The target was a putative kinase from Eubacteriales.

Target sequence: MSKLYLICGNTAAGKSTYTKKLATEKNAISFSIDQWMQTLYGDDYNSKVHDMKWLLERCERCKNQIKEVAQGLLNSGIDVIFDFTFGDFESREFYRNWAKSLGIEVSLHFLDIPVDERKRRLRKRNKEKGETFSFEVTEEMFDYVEGLFKPPTDKELENGTVIRYEKEKNTL

Starting minibinder sequence: SKEELESILEKIKNSDDEKEILDFLIEFLNVLIASDLSPEEKIKFLSKVYNVLKEVSPNLAKFLEWLARQDWFQHHLFK

Predicted complex (target, then binder):
């Protein structure tokens, strides 16, 4: 029976990298809302002629089309991974209910990475700005959104997976 | 401009109609994205509109929480 995986993590938790690893391990097809928005519309957006509704409509169109494709994959026995940020309970609950209506099992994978490590990753990524770097997230923006993230509840994680980063304690 | 953003904030504060508040929020975001404000100033205005929304439209405050976390939104905000 096919599964839907939801990838949850705050800024710089490594959601994209983890998603690629999981897709290989499960022979699954993944969808990233950020990648779809950038690839399909990133160069088309022009703030002088397009309002914010234009971006919001494209985001909704992307998610609706992804759901259509994902339903076909899941019904054919292929696992699917959603990398949609999932920083709030309501977003996660929406897709859990959608999958339940299809008889599809959902597994939530939470990248529980400490803030200091996520900042370190952000600084490294910004410093190494190159061909794969899509945009710079400022530390000011990181700090602003840090408090907005709503981590998974204990109930949400009962059948989920938690990925942690733990430094070994130094006994010196 | 900062003056335009403050004017829209005042309109949001004085509205009790969800559809009207949403229209003003969209206008606010459009002005913010198109502005030449520094990243720090843009985040300051995001915080201002968020605090106003928490009082006048908790549902739209939640929407802004969701939007601010989207990498595609951050990309265009700071482009």
């Amino acid at each position: 029976m096919s599964k839907l995986y939801l990838i949850c993590g705050n800024t710089a938790a490594g959601k994209s990298t983890y998603t690629k690893k999981l897709a290989t391990e499960k022979n699954a097809i993944s969808f990233s809302i950020d990648q779809w928005m950038q690839t399909l519309y990133g160069d088309d957006y022009n703030s002088k002629v397009h309002d914010m509704k234009w971006l919001l409509e494209r985001c909704e169109r992307c998610k609706n089309q992804i759901k259509e494709v994902a339903q076909g994959l899941l019904n054919s026995g292929i696992d699917v991974i959603f990398d949609f940020t999932f920083g709030d309970f309501e977003s996660r609950e929406f897709y859990r209910n959608w999958a339940k209506s299809l008889g599809i099992e959902v597994s939530l994978h939470f990248l529980d990475i400490p803030v200091d490590e996520r900042k370190r990753r952000l600084r490294k990524r910004n410093k190494e700005k190159g061909e794969t770097f899509s945009f710079e997230v400022t530390e000011e923006m990181f700090d602003y959104v840090e408090g907005l993230f709503k981590p998974p509840t204990d109930k949400e994680l009962e059948n989920g997976t938690v990925i942690r980063y733990e430094k070994e304690k130094n006994t010196l | 401009s900062k003056e335009e953003l403050e004017s829209i904030l005042e309109k949001i504060k004085n509205s009790d109609d969800e559809k009207e508040i949403l229209d003003f929020l969209i206008e606010f975001l459009n002005v913010l994205i198109a502005s030449d404000l520094s990243p720090e100033e843009k985040i300051k205005f995001l915080s201002k509109v968020y605090n106003v929304l928490k009082e006048v439209s908790p549902n739209l405050a939640k929407f802004l929480e969701w939007l601010a976390r989207q990498d595609w939104f951050q990309h265009h905000l700071f482009k």

All structures and binding outcomes are predictions drawn from modelled interfaces, not measurements.

The first candidate introduced L46F, K62M, R69H and Q74E into the starting design, which served as the parent. On the target, Leu46 had touched Tyr144, Lys62 had paired with Glu90, Arg69 with Asp88, and Gln74 had rested against Phe135 and Met141. Predicted binding was greatly reduced. The binder adopted another pose, with His69 against target Met37 and Glu74 between the attraction of target Lys63 and the repulsion of Glu60. Losing two salt bridges at once may have contributed, but no substitution was isolated.

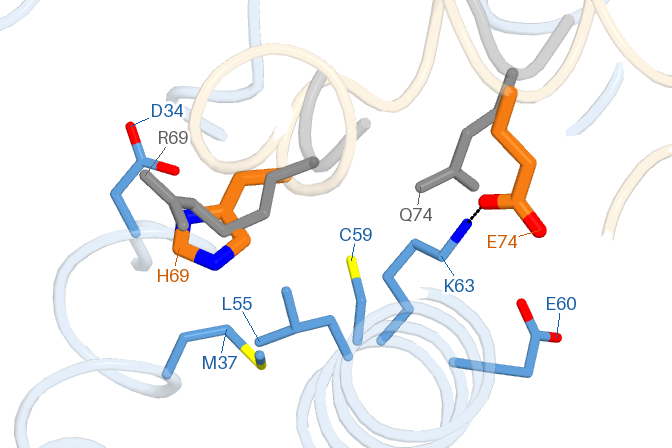
R69H and Q74E near target Met37, Glu60 and Lys63, with the parent overlaid on the new pose, old side chains in gray, new ones in orange and target residues in blue. Dashes in these pictures mark polar contacts in a single prediction; only those that persist from model to model count as bonds in the text.

The next candidate combined I33D, Q70N, D71E and H75R. Binder Ile33 had contacted target Tyr45, Gln70 had grazed Thr85 and nearby residues, Asp71 had formed a backbone hydrogen bond to Asp34, and His75 had touched Phe135. The candidate was predicted to bind worse. In an altered pose, Glu71 reached target Lys63 and Tyr95, Arg75 lay against Glu90, and Asp33 had no stable partner. A carboxylate was probably a poor replacement for a hydrophobic contact with tyrosine.

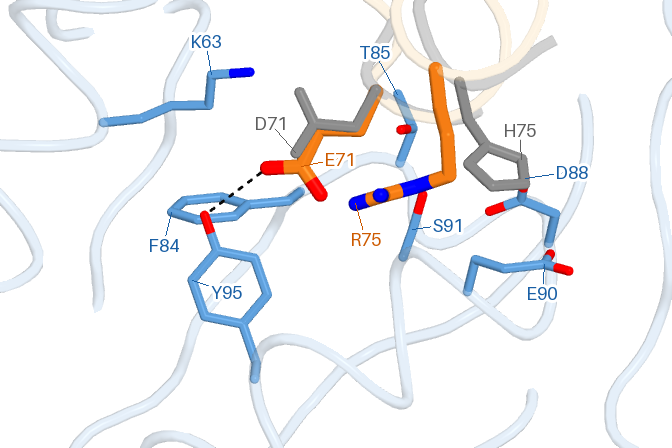
D71E and H75R near target Lys63, Glu90 and Tyr95, with the parent overlaid on the new pose.

I43L and F63L were tested together. Binder Ile43 had lain against target Glu140, Met141 and Tyr144, and Phe63 against Leu56. Although chemically conservative, the pair was far inferior by the score. Leu43 kept all three partners, whereas Leu63 lost steady contact and binder His76 no longer touched target Gly42. The contacts point to position 63, where leucine may be too small to reach, although an effect at 43 was not excluded.

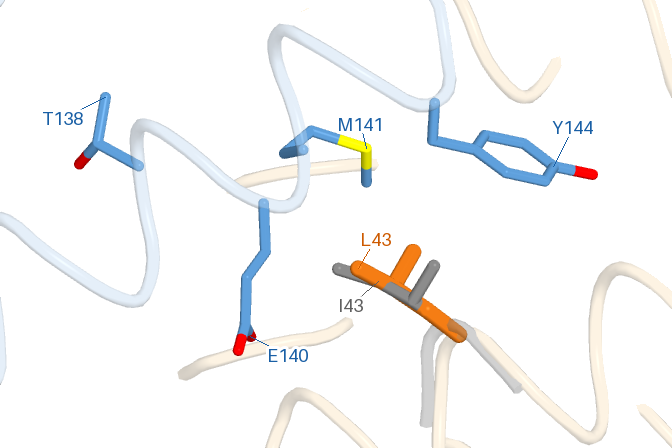
I43L beside target Glu140, Met141 and Tyr144.

Another candidate carried N30S, I43V, F63I and D71L. Binder Asn30 had touched target Asp51 and hydrogen-bonded to the Met52 backbone, while Ile43, Phe63 and Asp71 had held the Met141 region, Leu56 and Asp34, respectively. Predicted binding was reduced. The binder was repositioned, with Val43 on target Lys53 and Leu56, Ile63 on Met141, and Leu71 among Lys63, Phe84, Ser91 and Tyr95. Shrinking three interface side chains plausibly loosened the original fit.

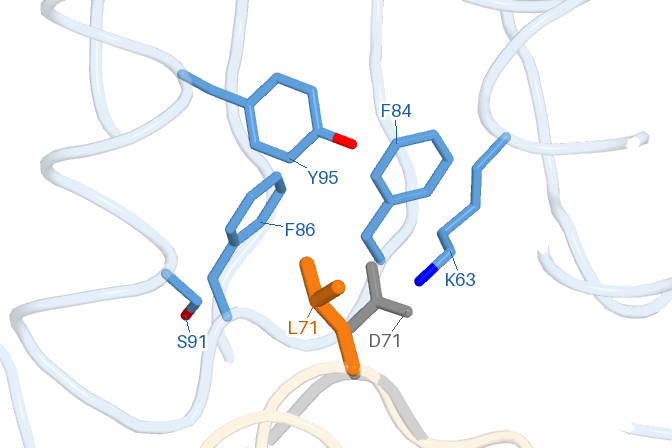
D71L among target Lys63, Phe84, Ser91 and Tyr95, with the parent overlaid on the new pose.

D23E was then paired with R69Q. Binder Asp23 had only brushed target Lys53, while Arg69 had contacted Gly87 and Leu148, with a salt bridge to Asp88 and a hydrogen bond to the Leu148 backbone. This candidate was predicted to bind better and became the parent. Gln69 retained the Gly87 and Leu148 contacts without either polar bond, Glu23 had no steady partner, and binder Gln70 gained a hydrogen bond to target Thr85. The Asp88 salt bridge was thus dispensable, and the smaller, neutral glutamine may have let the adjacent loop settle.

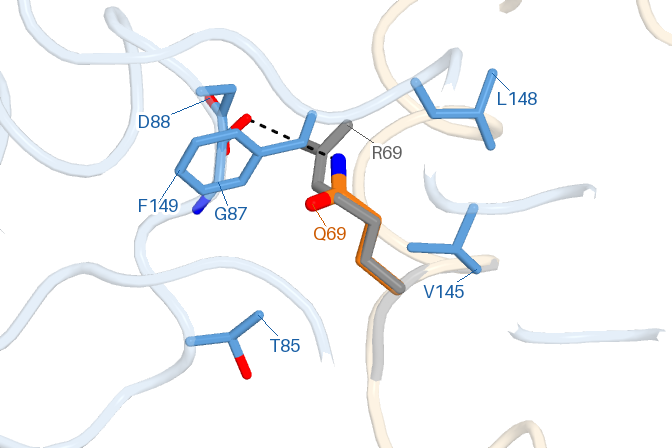
R69Q near target Thr85, Gly87, Asp88 and Leu148.

I26L and H75R followed. Binder Ile26 had rested on target Met52 and Lys53, and His75 now only skimmed Gln38. Predicted binding was improved, and both substitutions were carried forward. Leu26 kept the same partners, while Arg75 formed a salt bridge with target Asp34, hydrogen-bonded to Gln38 and touched Phe135. Binder Ile33 also gained target Met52, although the hydrogen bonds from binder Gln70 and Asp71 were lost. The long cationic side chain probably suited this acidic, polar site, which it had not occupied in the displaced second candidate.

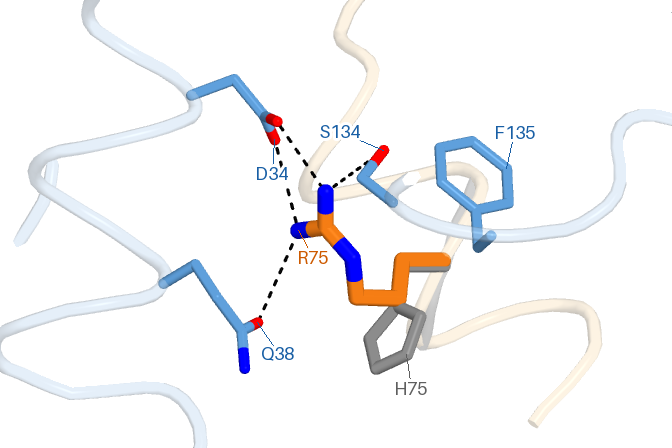
H75R beside target Asp34, Gln38 and Phe135.

The next set comprised Q70E, D71I, R75Y and K79L. Binder Gln70 had lightly touched target Ile33, Phe84 and Thr85, Asp71 had sat against the like-charged Asp34, Arg75 had bridged Asp34 and Gln38, and Lys79 had been free. The set was inferior by the score. The pose shifted, with Glu70 hydrogen-bonded to target Thr85, Ile71 on Ile33, Lys63 and Phe84, and Tyr75 on Glu90, Ser91 and Phe94. Leu79 remained free. These contacts apparently did not compensate for the arginine's lost interactions.

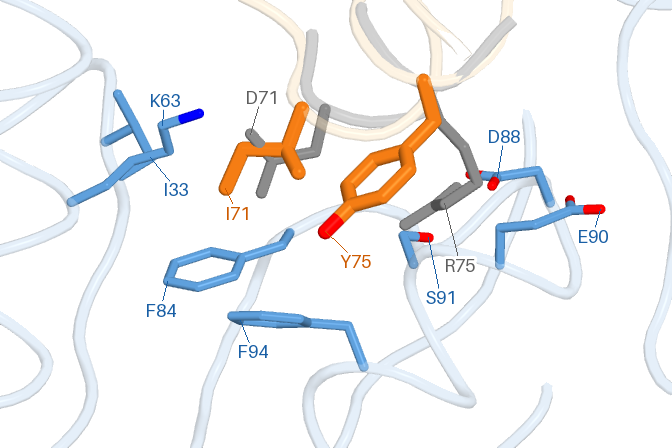
R75Y and D71I near target Lys63, Phe84, Glu90 and Phe94, with the parent overlaid on the new pose.

N30F, I33R, E65T and Q70M were introduced together. Binder Asn30 had bonded to the backbone of target Met52, Ile33 had touched Tyr45 and Met52, Glu65 had paired with Lys150, and Gln70 had made only glancing contacts. The candidate was predicted to bind much worse. It could not be placed reliably on the target, so no new contacts were assigned. One possibility is that a bulky ring and a positive charge, a helical turn apart, disrupted the fit around Met52.

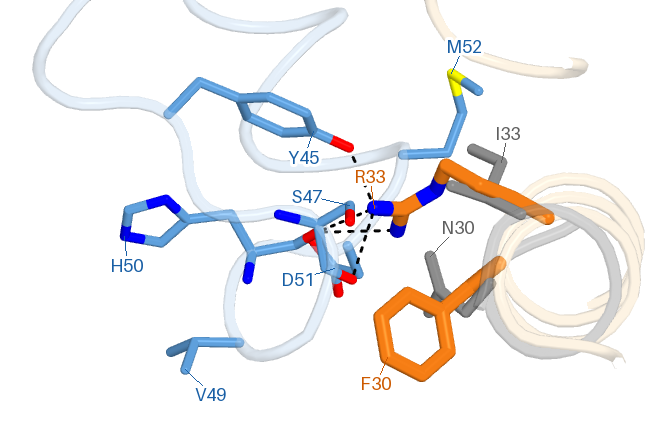
I33R and N30F near target Tyr45, Asp51 and Met52.

A further candidate contained Y50K, K62D, E65Q and Q74R. Binder Tyr50 had grazed target Tyr144, Lys62 and Glu65 had formed salt bridges with Glu90 and Lys150, and Gln74 had touched Phe135 and Met141. Predicted binding was essentially unchanged, and the parent was retained. Both salt bridges disappeared, but Lys50 and Gln65 reached target Leu148, the latter also bonding to its backbone, and Arg74 touched Val145. Either the bridges contributed little or the new contacts offset their loss.

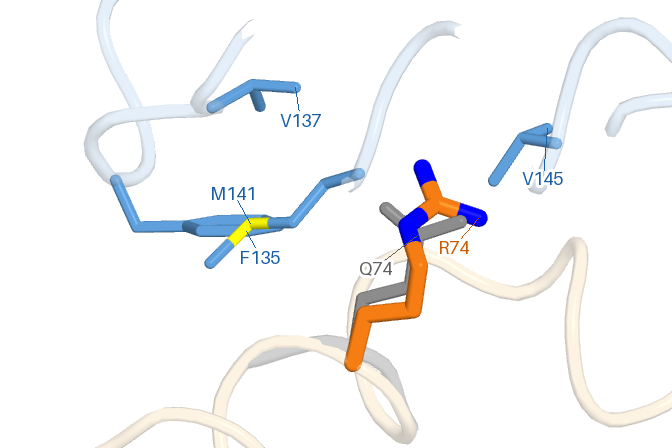
Q74R near target Phe135, Met141 and Val145.

I33M was combined with W72L. Binder Ile33 had lain on target Tyr45 and Met52, and Trp72 had contacted Met37, Leu55 and Cys59 while its backbone bonded to Asp34. The pair was predicted to bind worse. The binder moved, leaving Met33 on target Leu148 and Leu72 on Gly87, Leu148 and Phe149. Leucine probably could not fill the hydrophobic site occupied by the indole, although the two substitutions were not separated.

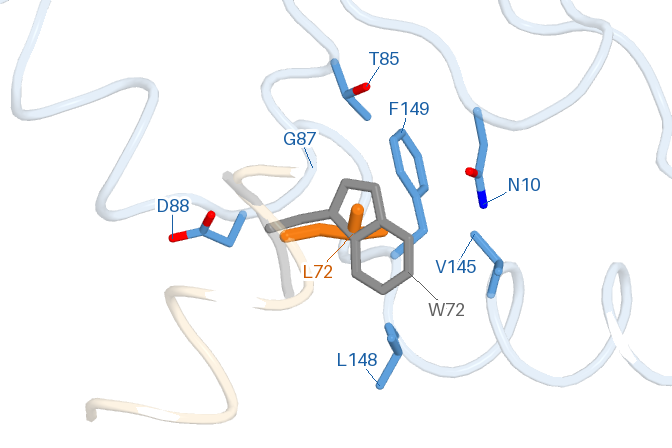
W72L near target Gly87, Leu148 and Phe149, with the parent overlaid on the new pose.

The following candidate carried N30D, S47R, Y50H and K79R. Binder Asn30 had engaged target Asp51 and Met52, Ser47 and Tyr50 had been at the edge of contact with Tyr144, and Lys79 had had no stable partner. It proved superior by the score and replaced the parent. Arg47 and His50 both lay against target Tyr144, and His50 hydrogen-bonded to it. Asp30 preserved the bond to the Met52 backbone despite the nearby negative charge of Asp51, and Arg79 stayed free. Closer engagement of the tyrosine, which offers both a ring and a hydroxyl, was the likeliest source of the gain.

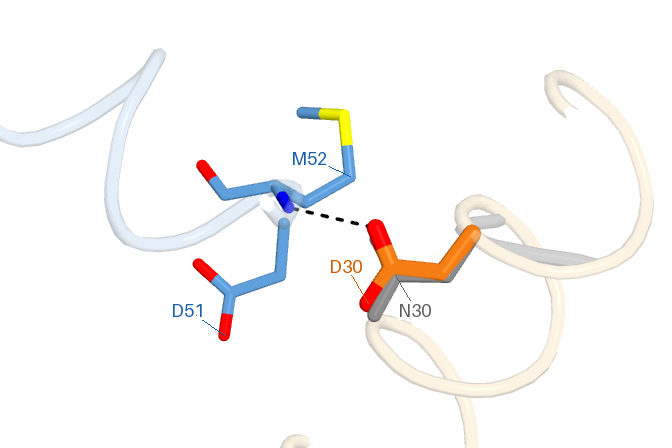
N30D beside target Asp51 and Met52.

R47L, L67M, Q74Y and R79Y were examined next. Binder Arg47 had touched target Tyr144, Leu67 had touched Met52, Gln74 had touched Met141, and Arg79 had been unengaged. Predicted binding was reduced. Leu47 kept target Tyr144, Met67 added Leu56, Tyr74 spread over Phe135, Met141 and Val145, and Tyr79 reached Phe135. However, binder Ile33 lost both Tyr45 and Met52, suggesting that bulk added elsewhere came at the expense of the fit along its helix.

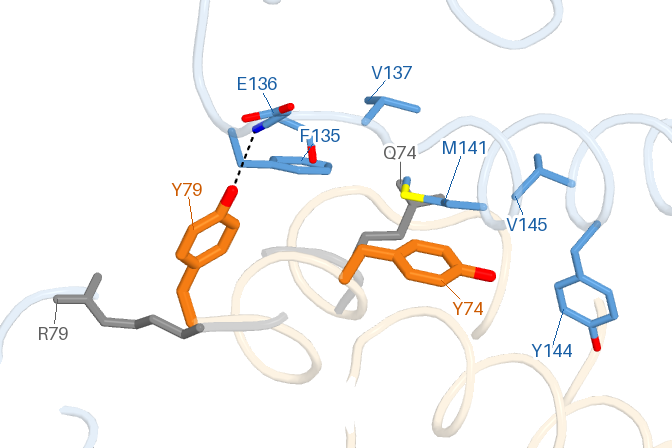
Q74Y and R79Y near target Phe135, Met141 and Val145.

Another set consisted of D30M, Q69M, Q70M and H76V. Binder Asp30 had hydrogen-bonded to the backbone of target Met52, Gln69 had touched Leu148, Gln70 had brushed Phe84 and Thr85, and His76 had rested on Tyr45 and Leu55. By the score, this candidate was inferior. Met69 added target Gly87 and Phe149, Met70 remained marginal, and Val76 kept both partners. Met30 touched only Asp51, while binder Ile33 lost Met52 and Arg75 lost its salt bridge. The missing polar interactions probably outweighed the added hydrophobic contact.

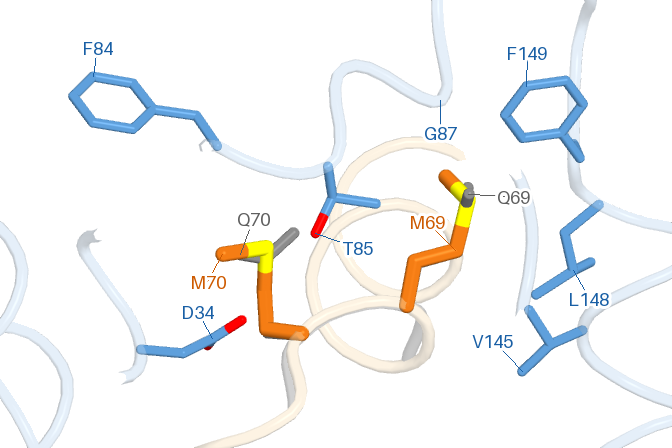
Q69M and Q70M near target Thr85, Gly87, Leu148 and Phe149.

E40K and H50N were tested as a pair. Binder Glu40 had sat against the like-charged target Glu140, and His50 had both touched and hydrogen-bonded to Tyr144. The candidate was predicted to bind about as well as the parent and was not adopted. Lys40 formed no steady contact, and Asn50 kept only the hydrogen bond. Removing the charge repulsion gave no net benefit, perhaps because contact was lost with it.

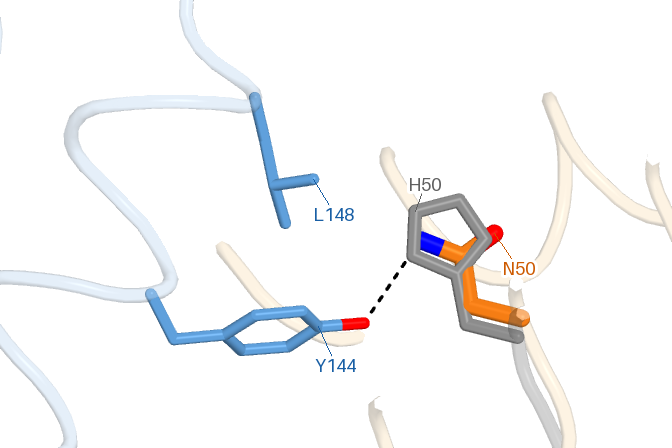
H50N near target Tyr144 and Leu148.

L26W was paired with F73H. Binder Leu26 had contacted target Met52 and Lys53, and Phe73 had also rested on Met52. Predicted binding fell sharply. Trp26 added target Leu56 and His73 still touched Met52, but binder Leu29 and Asp30 lost Met52, and Ile33 lost Tyr45. The large indole may have wedged its helix away from the target, and the more polar histidine may have suited methionine less well.

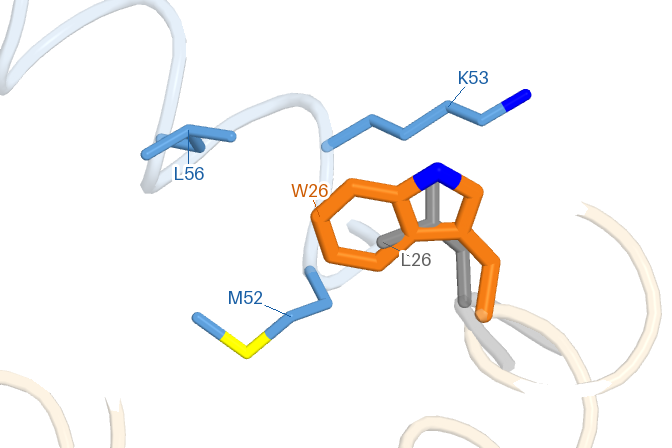
L26W beside target Met52, Lys53 and Leu56.

The best design was the eleventh candidate, which carried D23E, I26L, N30D, S47R, Y50H, R69Q, H75R and K79R. It had a confidently modelled interface and was predicted to bind far better than the starting design.

Final sequence: SKEELESILEKIKNSDDEKEILEFLLEFLDVLIASDLSPEEKIKFLRKVHNVLKEVSPNLAKFLEWLAQQDWFQRHLFR

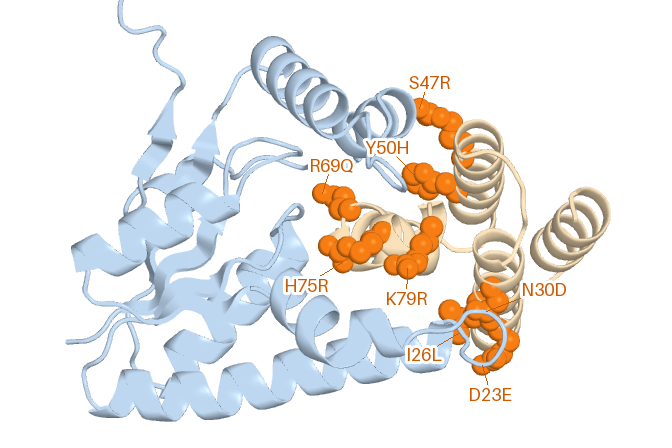
The final complex, with the target in pale blue, the binder in pale orange and side chains that differ from the start as orange spheres.

Overall, the predictions favored a close hydrophobic fit around target Met52, supplied by binder Leu26, Leu29, Ile33, Leu67 and Phe73, with a short Asn or Asp at position 30 to bond to the Met52 backbone. They also favored aromatic residues at binder positions 63, against target Leu56, and 72, against Met37, Leu55 and Cys59. On the other side of the interface, binder Ile43 and Leu46 covered target Met141, while Arg47 and a hydrogen-bonding residue at 50 suited Tyr144. Arg75 complemented target Asp34 and Gln38, and a neutral Gln69 sufficed beside Leu148.

The predictions disfavored candidates that shrank binder Phe63 or Trp72, replaced Ile33 or Asp71, or put large side chains at 26 or 30, although each such change was tested only alongside others. Added hydrophobic contacts and relief of like-charge pairs brought no predicted gain when established interactions were lost, particularly those around target Met52 and Asp34.